Student: The target is a PadR family transcriptional regulator from the Terrabacteria group: MDNQLKKGFLETCVLANLKKADSYGYKIIQEITPLIKTSESTLYPVLRRLEDKKLVSTYSKEYNGRLRKYYQLTATGNKKLNEFKKEAEHITHIMDYILEKGGPYE

The starting binder is an antibody Fv: VH: EVQLLESGGGLVQPGGSLRLSCAASGFTFSNFSMSWVRQAPGKGLEWVSAIDFPRGSTYYADSVKGRFTISRDNSKNTLYLQMNSLRAEDTAVYYCARAWTDDGWSYNLWGRGTLVTVSS VL: QSVLTQPPSVSAAPGQKVTISCSGSSSNIGDYDVSWYQQLPGTAPKLLIYDNNKRPSGIPDRFSGSKSGTSATLGITGLQTGDEADYYCGTLGDSFETGVFGGGTKLTVL

Folding the sequences together gives this model.
């Protein structure tokens, strides 16, 4: 998968994951990997970018002597996720065209 | 009570080998990522190698890849650095450091360091 | 040459404020959180700032950190003679798996 395409899907998958509950990096990796292969080196820059854009916020808690950073979906992040969901049908049509699935386009 | 103590430094000729140890006490060693950081005399800090929690994956600076091997023995609360094919530029104080944050390598606990001198 | 660039030295009088810069790139400071370390003469480094701007317990609030784009800044107010030390920024390099430090800044208190 192209890195820019993967990055865009990964960002949205993270927002959707955080809509369910606040989470942390290792848990997000575990939950997203079945959908799209990812790693710490891929995910943490995405999380940093989402925080910089104010689409997520962070807080920290101690866990087993380590400091664990949690990510929380912001109101702006939820708005961004909903905008993507509104475009979901259009994206599906584009993918069907690219994959040559039915209709007058083949 | 919480501490790291490095040992195993000394004088060695170019091409030689040394094994550094870092004894941990006062915390649950197996729950932490650990790193080696070195400092040449009069110079700055240089990250050398890390072993992460929980997977135990190992990472190396380009300057030491293929020559150094990081490992740990959780039953002995000890971190190791096997250094082979030593060069003059490896001369430094070697620090053992404990990573505090899950998503980064912020080191909140450091040992005193052990001196490695590589000289003819 | 260090991937993270710090001024080699800064100085100020007791009671004054100094800032120490750390310049990097999108692949390190841009992507990852920054930490700062104090190294007093003859001692091991000590963590001053983590996650760009947060202080561990026991670090006084006259130490502060910030990050903007690909640069980070350590601020020290109410400067004391005991603050005379070398200061290092640190972050991850091109990936989560590699670390990098700045070249260090020697702070001299008049």

How does it sit?

Tutor: Every structure and outcome here is computed, not measured. Numbering runs sequentially along each chain, and residues not marked heavy or light are the target's. Heavy CDR-H3 lies along a target strand, where heavy W100 and D102 make backbone hydrogen bonds with L67, and heavy D102 forms salt bridges with R66 and R68. Light D33 pairs with R48 and K69, while light F96 rests against the helical residues E40, S41 and Y44.

Student: How would binding shift with heavy R55W/light D51F?

Tutor: It would probably stay about level. In CDR-H2, heavy W55 trades a salt bridge with E40 for packing on Y26 and E40. In CDR-L2, light F51 lies against L67 and K69, where aspartate only grazed the target. Light Y32 gains Y44, but light F96 loses its hydrogen bond to S41, so gains and losses may cancel. Neither replacement is kept.

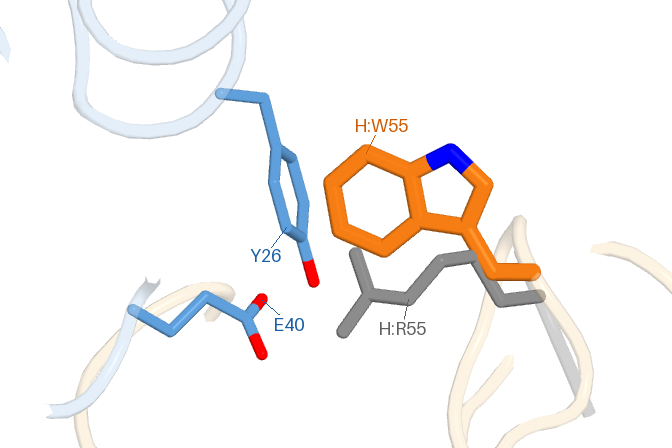
Heavy R55W beside Y26 and E40, with the old side chain gray, the new one orange and target residues blue. The close-ups each come from a single predicted structure, whose polar contacts are dashed; the discussion ignores those that don't recur across predictions.

Student: Should heavy R55S/light L92P be avoided?

Tutor: No, it boosts predicted binding and becomes the current lead. Heavy S55 gives up the E40 salt bridge, and light position 92, in CDR-L3, makes no steady contact either way. Light Y32 gains Y44, while heavy D52 now sits near the like-charged E40. The salt bridge seems dispensable, but these contacts don't explain the gain.

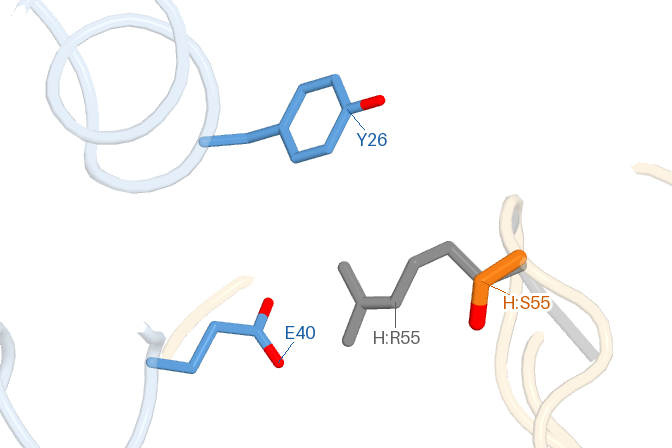
Heavy R55S with Y26 and E40.

Student: What does light Y32F/F96P do to the strength of the complex?

Tutor: It weakens it in the prediction. Light F32, in CDR-L1, keeps P45 but loses Y44. Light P96 still touches E40 and Y44 but loses S41, including the backbone hydrogen bond; proline has no amide hydrogen to donate. Either loss could matter.

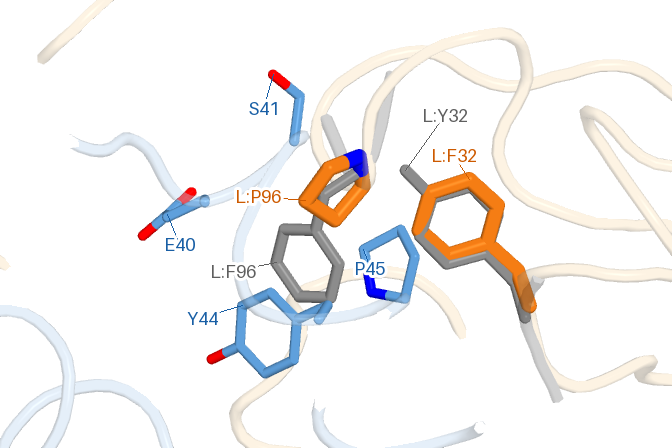
Light Y32F/F96P with E40, S41, Y44 and P45.

Student: Relative to the current lead, is heavy P54E/T101P tighter or looser?

Tutor: Far looser by prediction, with no reliable docking. Heavy P54 leans on Y26, and heavy T101 on L67. Proline might distort the backbone between the residues bonded to L67, though the glutamate could also be responsible.

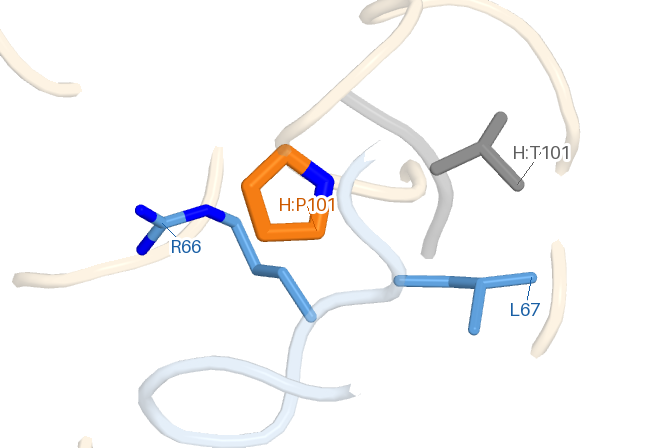
Heavy T101P, overlaid on the earlier design's pose, with R66 and L67.

Student: How would binding respond to heavy P54V/D103I?

Tutor: It would probably not shift, so the lead stays. Heavy V54 meets Y26 as proline does. Heavy I103 keeps Y44 and K69, exchanging a hydrogen bond to Y71 for packing against it. Nonpolar contact seems an adequate substitute here.

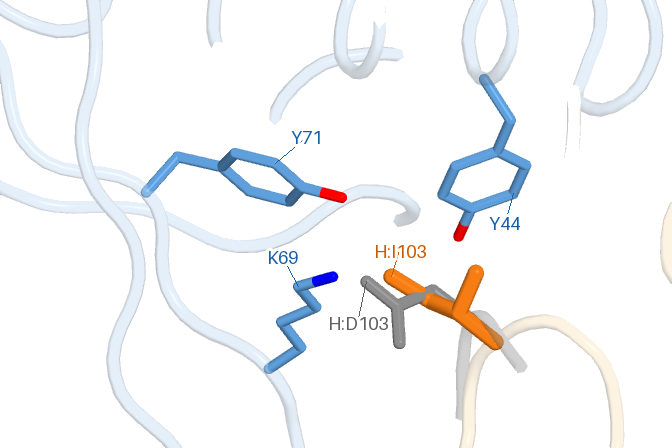
Heavy D103I among Y44, K69 and Y71.

Student: Is light D33Q/D51G one to avoid?

Tutor: Yes, predicted binding drops sharply, and the complex has no convincing pose. Neutral glutamine cannot reproduce light D33's salt bridges with R48 and K69, and glycine removes another acid near K69. This basic patch probably wants negative charge, though the two effects aren't separated.

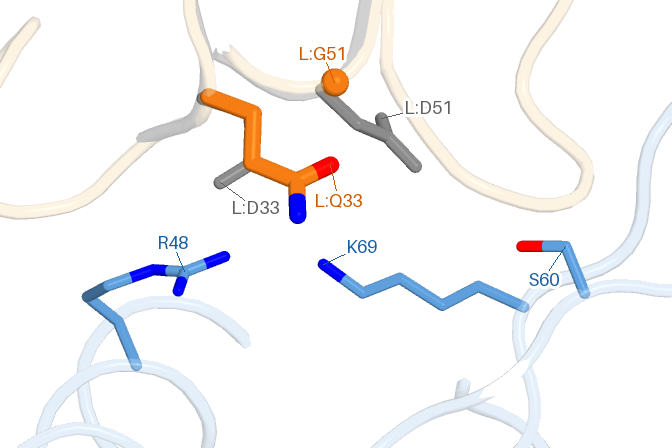
Light D33Q/D51G, overlaid on the earlier design's pose, with R48, S60 and K69.

Student: What does heavy T101V/light Y50K do to the complex?

Tutor: It greatly weakens the modelled complex, leaving its placement uncertain. Both original residues press against L67. Valine keeps threonine's shape without the hydroxyl, while lysine replaces a framework aromatic ring with positive charge, plausibly a poor match for leucine on a basic strand.

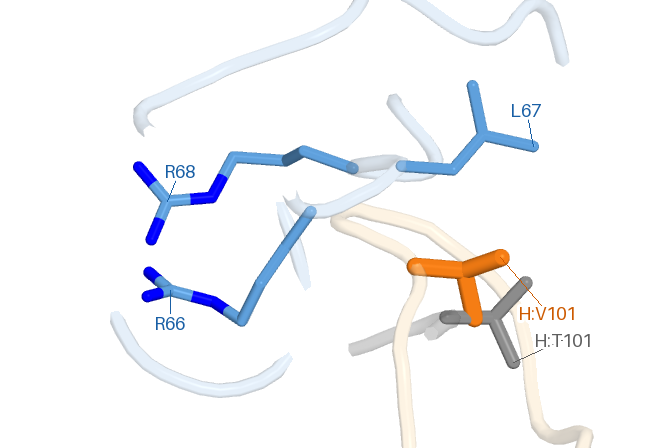
Heavy T101V, overlaid on the earlier design's pose, with R66, L67 and R68.

Student: Does heavy F32D/D52Y bind more tightly or more loosely?

Tutor: Much more loosely, the prediction says, and no dependable pose emerges. Heavy F32, in CDR-H1, covers G65 and R66, which a small aspartate could hardly do. Heavy Y52 removes a like charge near E40 but adds bulk. Lost packing or crowding could each be the cause.

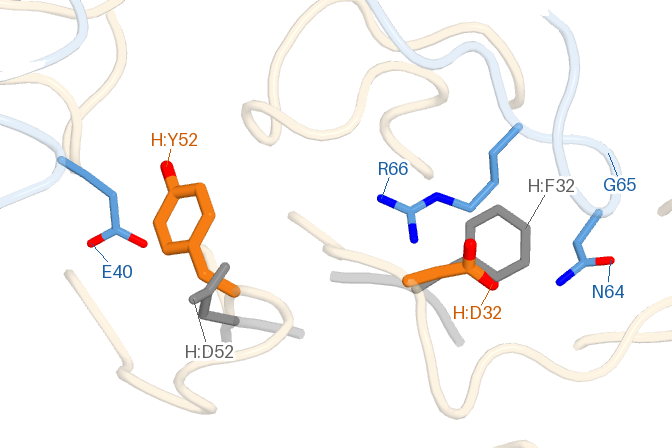
Heavy F32D/D52Y with E40, N64, G65 and R66.

Student: How would binding change with light D33E/F96I?

Tutor: It would likely weaken. The longer light E33 keeps the K69 salt bridge, loses R48 and approaches the acidic E51, suggesting that reach matters as well as charge. Light I96 retains E40 and Y44 but loses S41, so the blame may be shared.

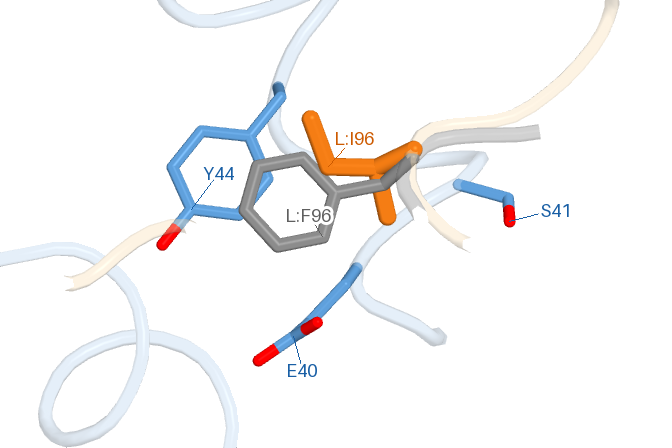
Light F96I with E40, S41 and Y44.

Student: Should heavy P54R/N108D be avoided?

Tutor: No, predicted binding improves, and this becomes the current lead. Heavy R54 still lies against Y26, though close to the like-charged R66 and R68. Heavy position 108, in CDR-H3, has no steady target contact before or after. Arginine can stack well on tyrosine, but the contacts don't establish which replacement helps.

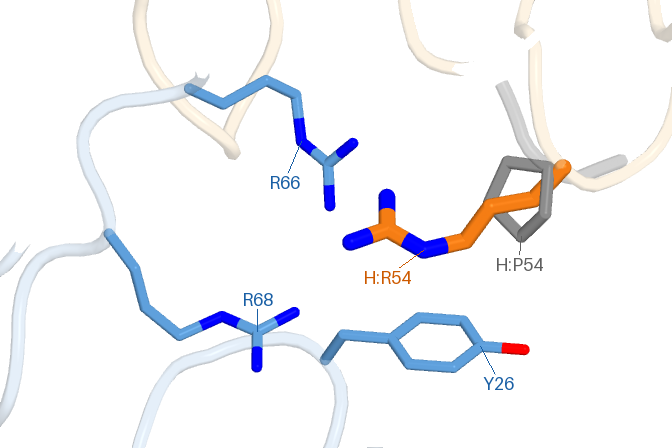
Heavy P54R with Y26, R66 and R68.

Student: What does light E97D/G99V do to the complex's strength?

Tutor: It strengthens it, as modelled, and both replacements carry forward. In CDR-L3, the shorter light D97 loses a hydrogen bond to S41 and remains near E40. Light position 99 stays off the interface. Valine might stiffen the loop, but no new contact accounts for the gain.

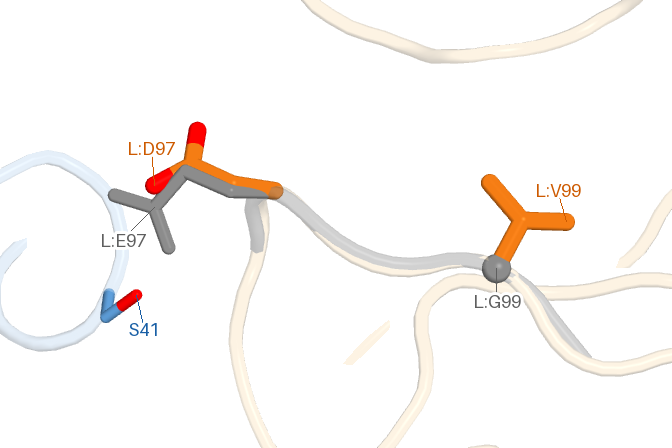
Light E97D/G99V with S41.

Student: Against the current lead, is light S95L/F96S tighter or looser?

Tutor: It is predicted to be far looser. Light position 95 only brushes S41 either way. Light S96 loses the packing on E40 and Y44 and the hydrogen bond to S41, and light D97 no longer neighbours E40. Serine is probably too small to cover this surface, although leucine may contribute.

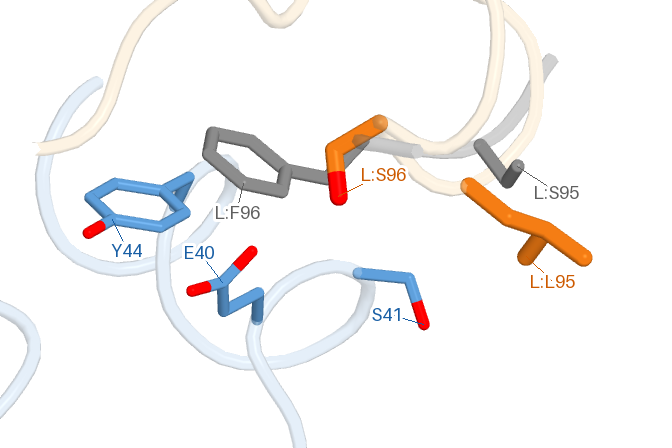
Light S95L/F96S with E40, S41 and Y44.

Student: How would binding shift with heavy D102F/light S95V?

Tutor: It would likely fall steeply, with no trustworthy pose. Heavy D102 pairs with both R66 and R68 while its backbone bonds to L67, and phenylalanine cannot form those salt bridges. Since light S95 is peripheral, losing the acid is the likelier cause.

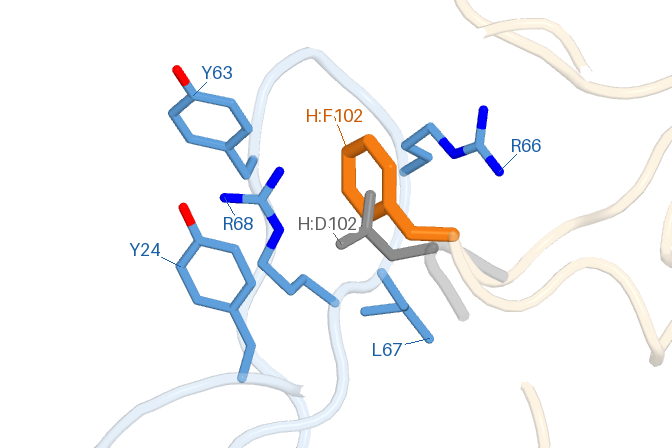
Heavy D102F with Y24, Y63, R66, L67 and R68.

Student: Should heavy T101D/D103E be avoided?

Tutor: Yes, predicted binding drops. Heavy D103 touches only Y44 in the current lead; glutamate adds packing on Y71 and hydrogen bonds to Y71 and the G25 backbone. However, heavy D101 nearly loses the contact threonine makes with L67. An acid beside that leucine may cost more than the new bonds return.

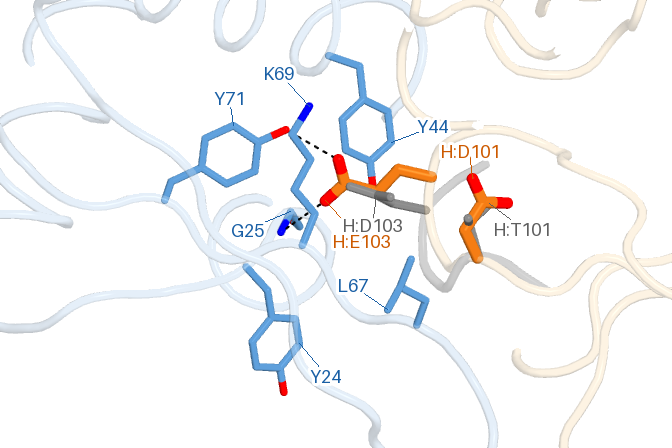
Heavy T101D/D103E with Y24, G25, Y44, L67, K69 and Y71.

Student: What does light Y50K/F96I do to the complex?

Tutor: It weakens it greatly in the prediction, and the pose is unresolved. The replacements remove one ring from L67 and another from E40 and Y44. Light I96 still docks in an earlier variant, whereas neither variant with light K50 docks reliably, which casts suspicion on the lysine without isolating it.

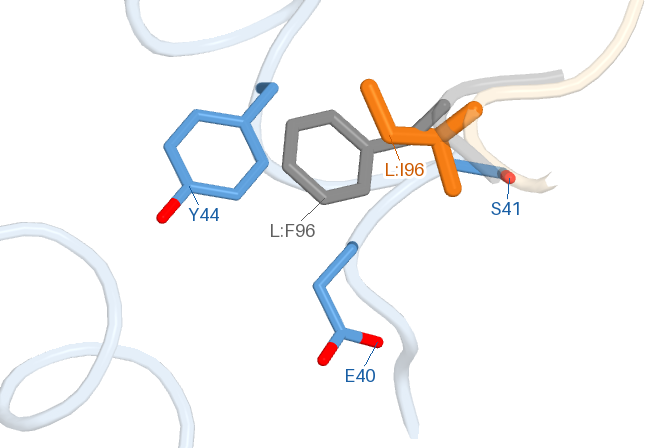
Light F96I, overlaid on the earlier design's pose, with E40, S41 and Y44.

Student: Which design comes out best?

Tutor: The one combining heavy P54R/R55S/N108D with light L92P/E97D/G99V. Its predicted binding is far better than the start's, though confidence in the interface is only moderate.

Its sequence is: VH: EVQLLESGGGLVQPGGSLRLSCAASGFTFSNFSMSWVRQAPGKGLEWVSAIDFRSGSTYYADSVKGRFTISRDNSKNTLYLQMNSLRAEDTAVYYCARAWTDDGWSYDLWGRGTLVTVSS VL: QSVLTQPPSVSAAPGQKVTISCSGSSSNIGDYDVSWYQQLPGTAPKLLIYDNNKRPSGIPDRFSGSKSGTSATLGITGLQTGDEADYYCGTPGDSFDTVVFGGGTKLTVL

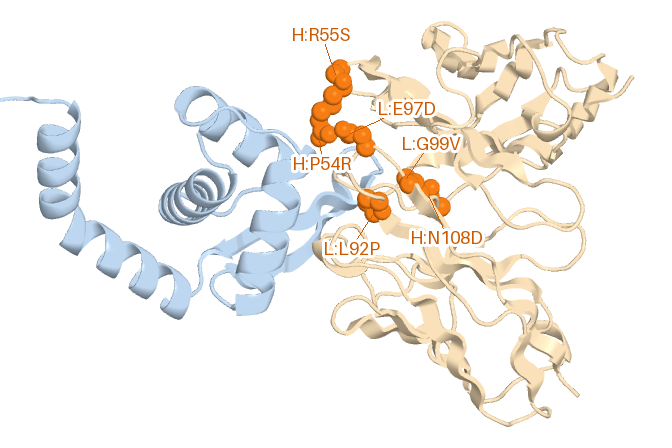
The final complex, with the target pale blue, the binder pale orange and side chains that differ from the start as orange spheres.

Student: So what does this target want from a binder?

Tutor: The predictions favor aspartates at heavy 102, facing R66 and R68, and light 33, facing R48 and K69. They favor backbone pairing with L67, flanked by heavy T101 and light Y50, and aromatic rings at heavy 32 over G65 and R66, light 32 over Y44 and P45, and light 96 over E40 and Y44. Heavy 54, 55 and 103 appear more adaptable, and the gains come at the edges of the interface or outside it. Since replacements come in pairs, individual roles remain inferences, but the predictions argue against removing those two acids, lengthening light D33, shrinking the rings, or placing proline or charge against L67.